# Changing a nanobody against an anti-anti-sigma factor

A lone arginine on a loop stands out in a site otherwise built from helices. It belongs to the target, an anti-anti-sigma factor from Ilumatobacter, and the binder is a nanobody. Nothing here comes from an assay: a model predicts every structure and every effect on binding.

Target sequence: MSPLGRIRERGDGTTVVDLDGDADLGALPTLHQLLTRAVDRATNVVLVDLDGLTVLDDAALGLVIGAAAAARRRGVELRLVCTEPRRRERLADTRLDQIVPVDDRTTH

Starting nanobody: QVQLVESGGGLVQPRGSLRLSCAASGFTSSIYLISWYRQAPGKEREMVSTIVFVDDLTNYSDSVKGRFTISRDNAKNTVYLHMNSLKPEDTAVYYCNAFVAGGSPWGQGTQVTVSS

Numbering runs sequentially along each chain, without an antibody scheme. Each design alters the template, meaning the best design so far.

## V54->K

How does V54->K fare against the starting template? It is predicted to fare worse. In CDR2, V54 only grazes the target's I65 and A69, and with lysine no reliable pose emerges. A long, charged side chain may suit this nonpolar patch poorly.

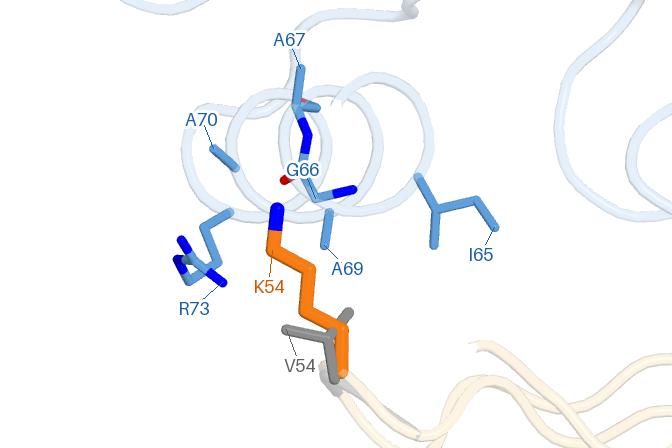
V54->K overlaid on the template's pose near target I65 and A69, with the old side chain gray, the new orange and target residues blue. Dashes in these pictures mark polar contacts in a single prediction; some don't hold up in repeat predictions, and the text doesn't count them.

## N97->Q and G102->K

Would N97->Q with G102->K be a gain or a loss? A predicted loss. In CDR3, N97 has no steady contact, while the G102 backbone hydrogen-bonds to the target's D58. The new pose is uncertain, and either change could be responsible.

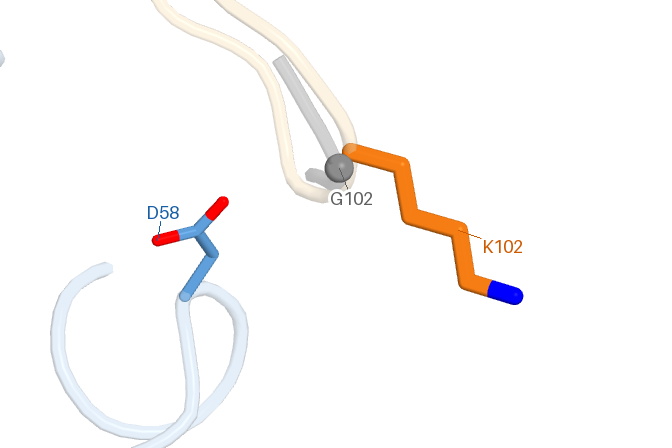
G102->K overlaid on the template's pose beside target D58.

## D55->W and F99->S

Does the design with D55->W and F99->S gain or lose affinity? It is expected to lose affinity. D55 in CDR2 rests on the target's A69 and forms a salt bridge with R72. F99 in CDR3 lies against target D58, L61, I65 and T94. Both the charge and that ring go, and no convincing pose remains.

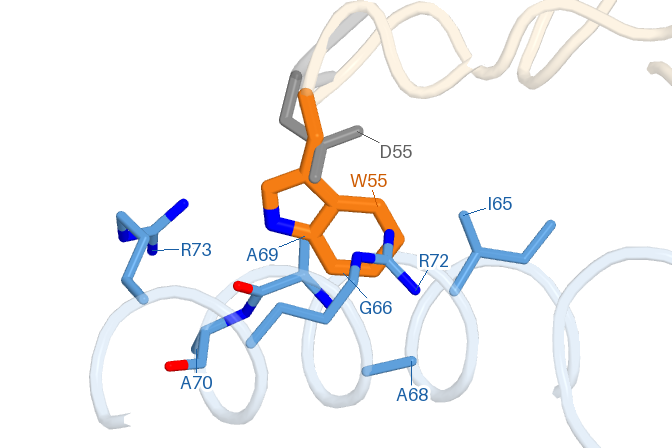
D55->W overlaid on the template's pose near target A69 and R72.

## L57->F

Is binding impaired by L57->F? No, it is predicted to improve. Leucine in CDR2 touches the target's R72, and phenylalanine reaches I99 as well. A broad aromatic ring plausibly makes a better partner for arginine. F57 enters the template.

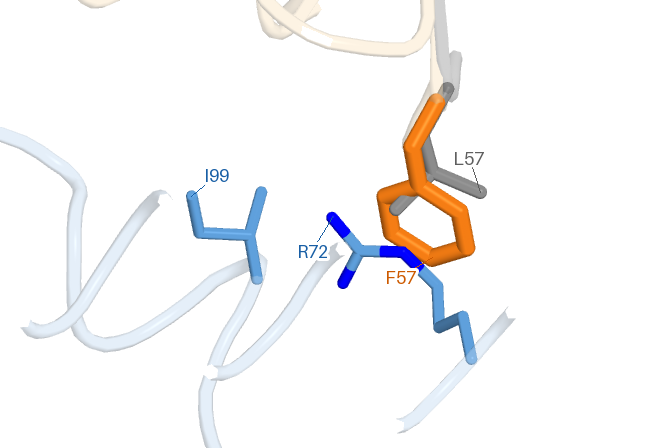
L57->F beside target R72 and I99.

## I34->V and T58->S

Is the design with I34->V and T58->S better, worse or the same? Better, by prediction, and both changes stay. These CDR1 and CDR2 positions each shed a carbon, but neither steadily touches the target before or after, so contacts do not explain the gain.

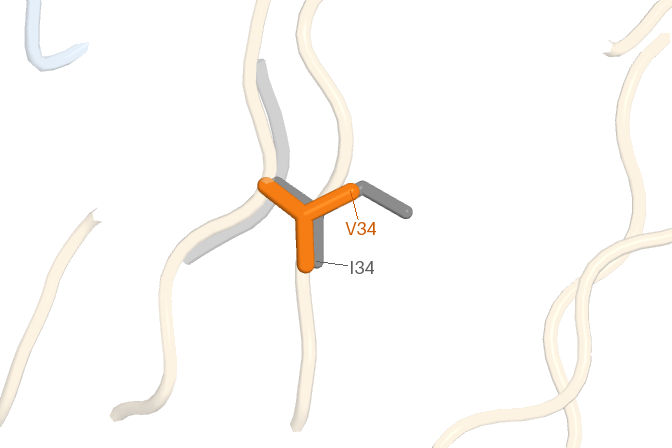
I34->V, with no target residue close enough to draw.

## F57->L and S104->R

Do F57->L and S104->R push affinity up or down? Sharply down, in the model. L57 keeps the target's I99 but loses R72. In CDR3, R104 forms a salt bridge with target D58, where serine had no steady contact.

The pose also shifts. The binder's Y32 gains target L63 and G66, and L33 gains I65, but framework residues Y37 and M47 let go of R95 and Q98, respectively. A new salt bridge does not guarantee a better interface.

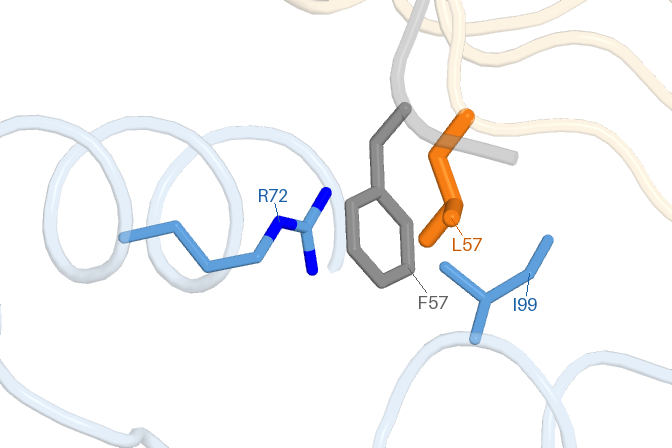
F57->L beside target R72 and I99.

## S35->Y and D55->Q

How does S35->Y with D55->Q compare with the template? It is predicted to fare much worse, with no dependable pose. S35 in CDR1 just brushes the target's R95, where tyrosine may be too bulky. Glutamine also lacks the charge that pairs D55 with target R72.

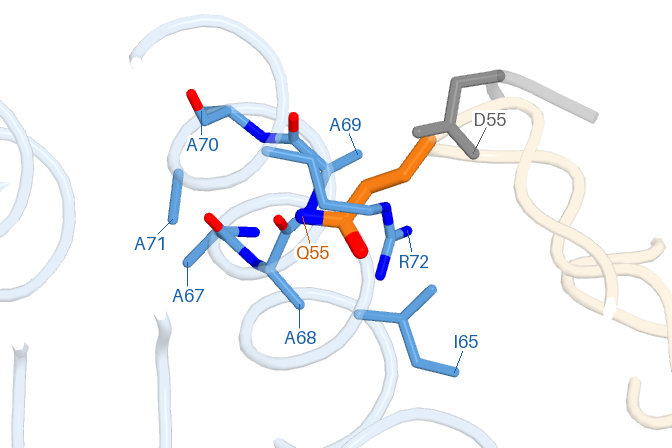
D55->Q overlaid on the template's pose near target A69 and R72.

## F57->N and F99->A

Are F57->N and F99->A a gain or a loss? A large predicted loss, leaving the pose unresolved. One ring covers the target's R72 and I99, the other its patch around L61 and I65. The smaller replacements probably cannot supply that surface, though their effects are not separated.

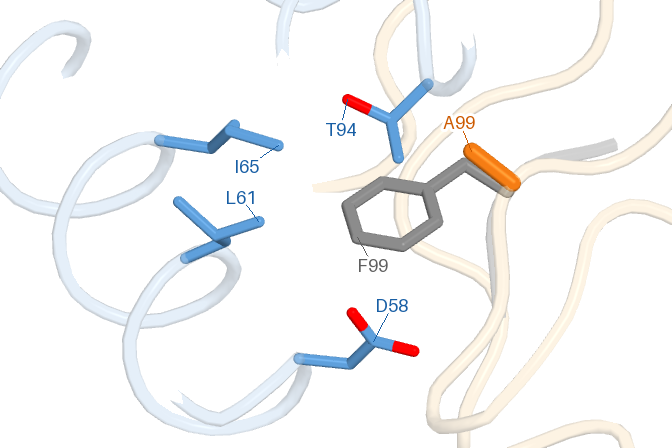
F99->A near target D58, L61, I65 and T94.

## F57->M and G102->K

Does affinity rise or fall with F57->M and G102->K? Predicted affinity falls steeply, and the model finds no trustworthy pose. Methionine offers no flat face to the target's R72, and lysine may disturb the backbone bond to its D58. Opposite charges nearby do not rescue the design.

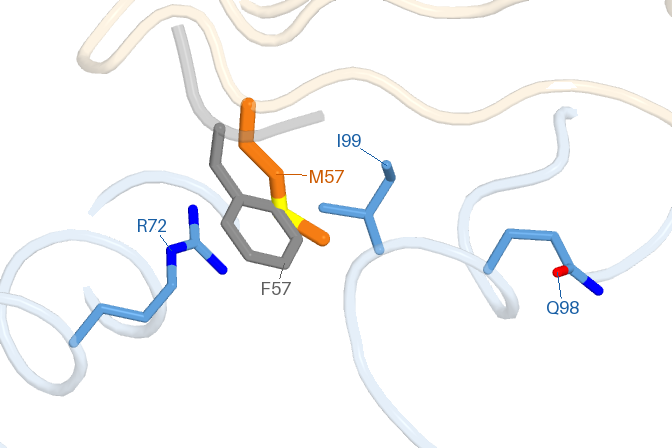
F57->M near target R72, Q98 and I99.

## Y32->F

Does Y32->F impair binding? No, predicted binding is roughly preserved, and the template keeps tyrosine. Either ring in CDR1 sits on the target's G62 and I65, suggesting the hydroxyl matters little. Meanwhile the target's R95 trades its hydrogen bond with Y37 for one with N97.

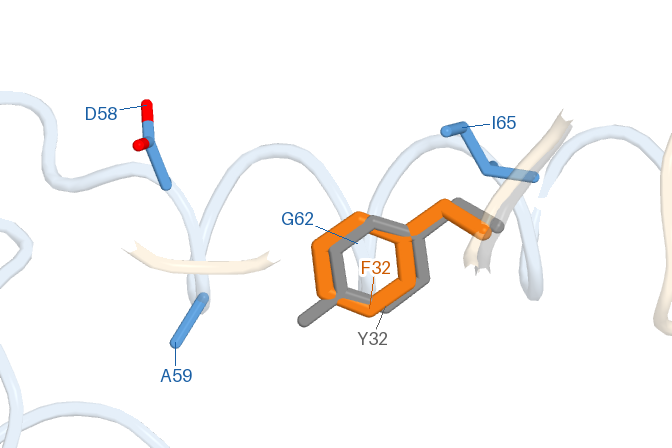
Y32->F beside target G62 and I65.

## T50->M and G103->N

Is T50->M with G103->N better, worse or the same? Worse, as computed. Methionine in CDR2 keeps threonine's contact with the target's I99 and adds Q98. Position 103 in CDR3 only skims target D58 either way. These contacts leave the decline unexplained.

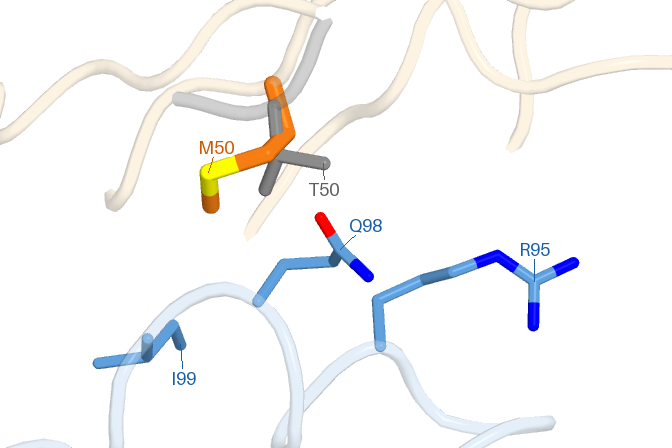
T50->M near target R95, Q98 and I99.

## Y32->Q and L33->I

Which way do Y32->Q and L33->I move affinity? Down, the model predicts. Q32 holds the target's I65 but loses G62, and the binder's F99 slips off target L61. I33 settles on target I65 and I99, which leucine only brushes, while binder N97 and W106 engage R95. Losing the ring at 32 may outweigh these additions.

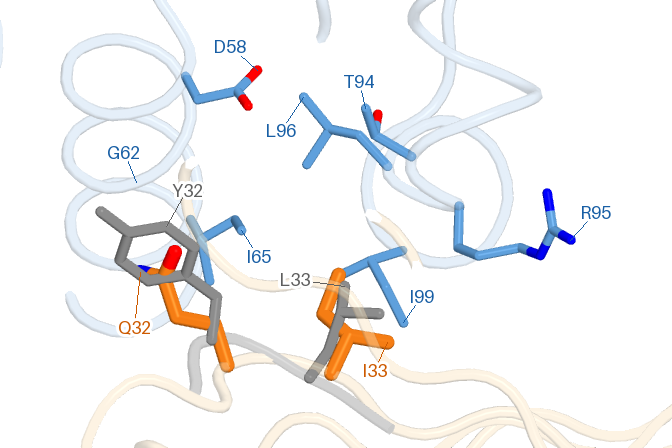
Y32->Q and L33->I near target G62, I65, R95 and I99.

## Y32->S, D55->S and G102->S

How do Y32->S, D55->S and G102->S fare together? Far worse, by prediction, with no credible pose. They remove the ring over the target's G62 and I65, remove the charge facing R72 and alter the residue bonded to D58. No single change can be blamed.

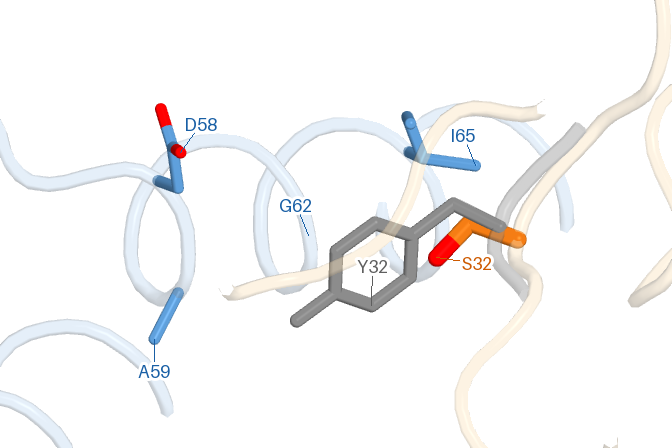
Y32->S overlaid on the template's pose near target G62 and I65.

## F57->Y, N59->S and G102->N

Would F57->Y, N59->S and G102->N be a gain or a loss? A predicted gain, and all three carry forward. Y57 keeps the target's R72 and I99, and S59 in CDR2 keeps the hydrogen bond to its Q98 backbone. N102 loses the bond to target D58, but the binder's S35 and N97 now both hydrogen-bond to R95, which may compensate.

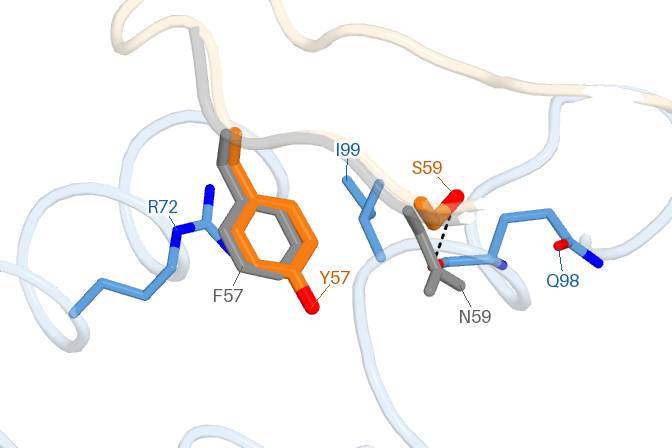
F57->Y and N59->S near target R72, Q98 and I99.

## Y57->F and N102->G

Do Y57->F and N102->G gain or lose affinity? They gain predicted affinity and join the template. F57 rests on the target's R72 without reaching I99, and G102 restores the backbone bond to target D58, a plausible source of the gain. These reversions leave only N59->S from the previous design, so that change appears helpful in itself.

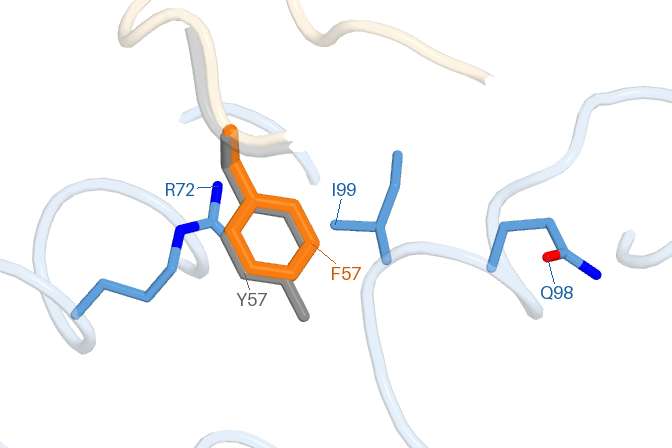
Y57->F near target R72, Q98 and I99.

## L33->D

Is binding impaired by L33->D? Yes, severely, according to the model, which settles on no pose. In this template, L33 in CDR1 nestles against the target's R95 and I99. Despite the nearby arginine, burying a carboxylate where leucine fits is probably costly.

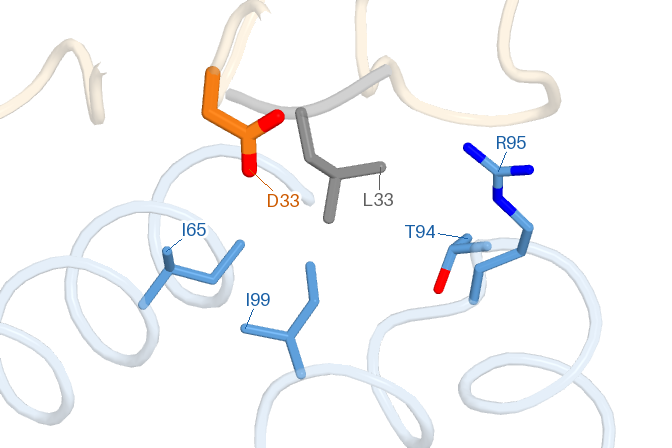
L33->D near target I65, T94, R95 and I99.

## V54->T, D55->T and F57->L

Are V54->T, D55->T and F57->L better, worse or the same? Much worse in the prediction, with the pose undetermined. Position 54 turns polar beside the target's I65 and A69, while target R72 loses both its charge partner and its aromatic neighbor. The losses around R72 seem the likelier cause.

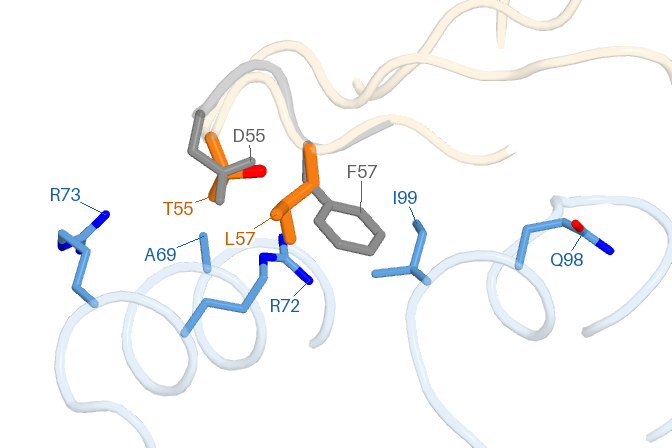
D55->T and F57->L overlaid on the template's pose near target A69, R72 and I99.

## Y32->F on the current template

Does Y32->F now push affinity up or down? Neither, it seems: predicted affinity is about level, and tyrosine stays. Both rings again cover the target's G62 and I65.

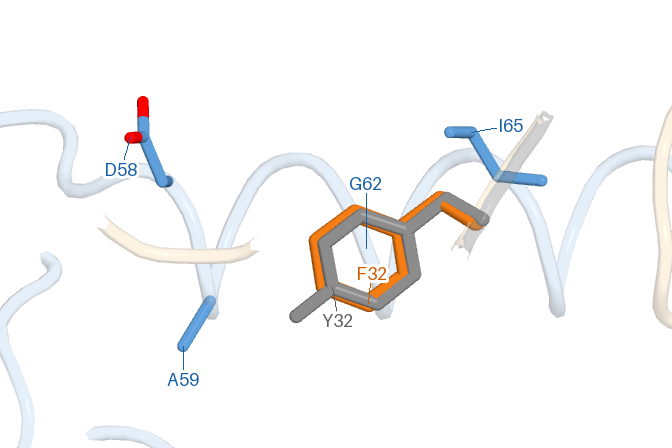
Y32->F near target D58, A59, G62 and I65.

## What this target wants

The best design carries I34->V, L57->F, T58->S and N59->S. It is predicted to bind far better than the start, with a confidently modelled interface.

Final nanobody: QVQLVESGGGLVQPRGSLRLSCAASGFTSSIYLVSWYRQAPGKEREMVSTIVFVDDFSSYSDSVKGRFTISRDNAKNTVYLHMNSLKPEDTAVYYCNAFVAGGSPWGQGTQVTVSS

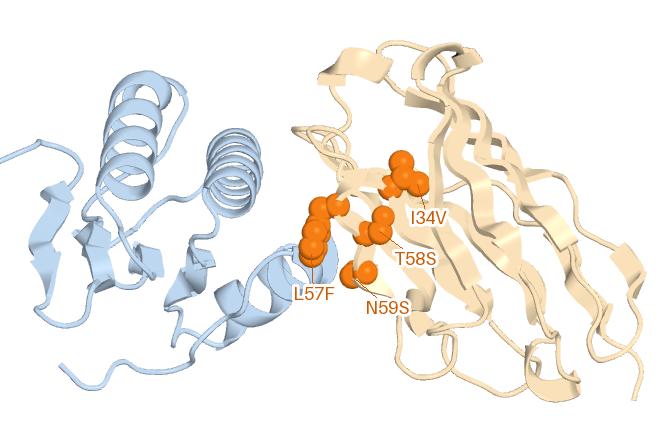
The whole final complex, with the target pale blue, the binder pale orange and side chains that differ from the start as orange spheres.

The predictions favor aromatic rings against the target's helices: tyrosine or phenylalanine at binder position 32 over G62 and I65, and F99 against L61, I65 and their neighbors. At the target's R72, they favor a ring at 57 beside the negative D55. Changes at 55 and 99 always come with others, so their importance is inferred.

Around the target's R95, the preferred arrangement combines hydrogen bonds from the binder's S35 and N97 with packing from L33 and Y37. Nonpolar L33 and V52 cover target I99, and M47 meets Q98. Serine is favored at 59, and G102 offers its backbone to target D58, though that bond is not indispensable.

The predictions argue against aspartate at 33, lysine at 54, and designs that strip away the rings or the charge at 55. Extra contacts and nearby opposite charges are not enough to make a change favorable.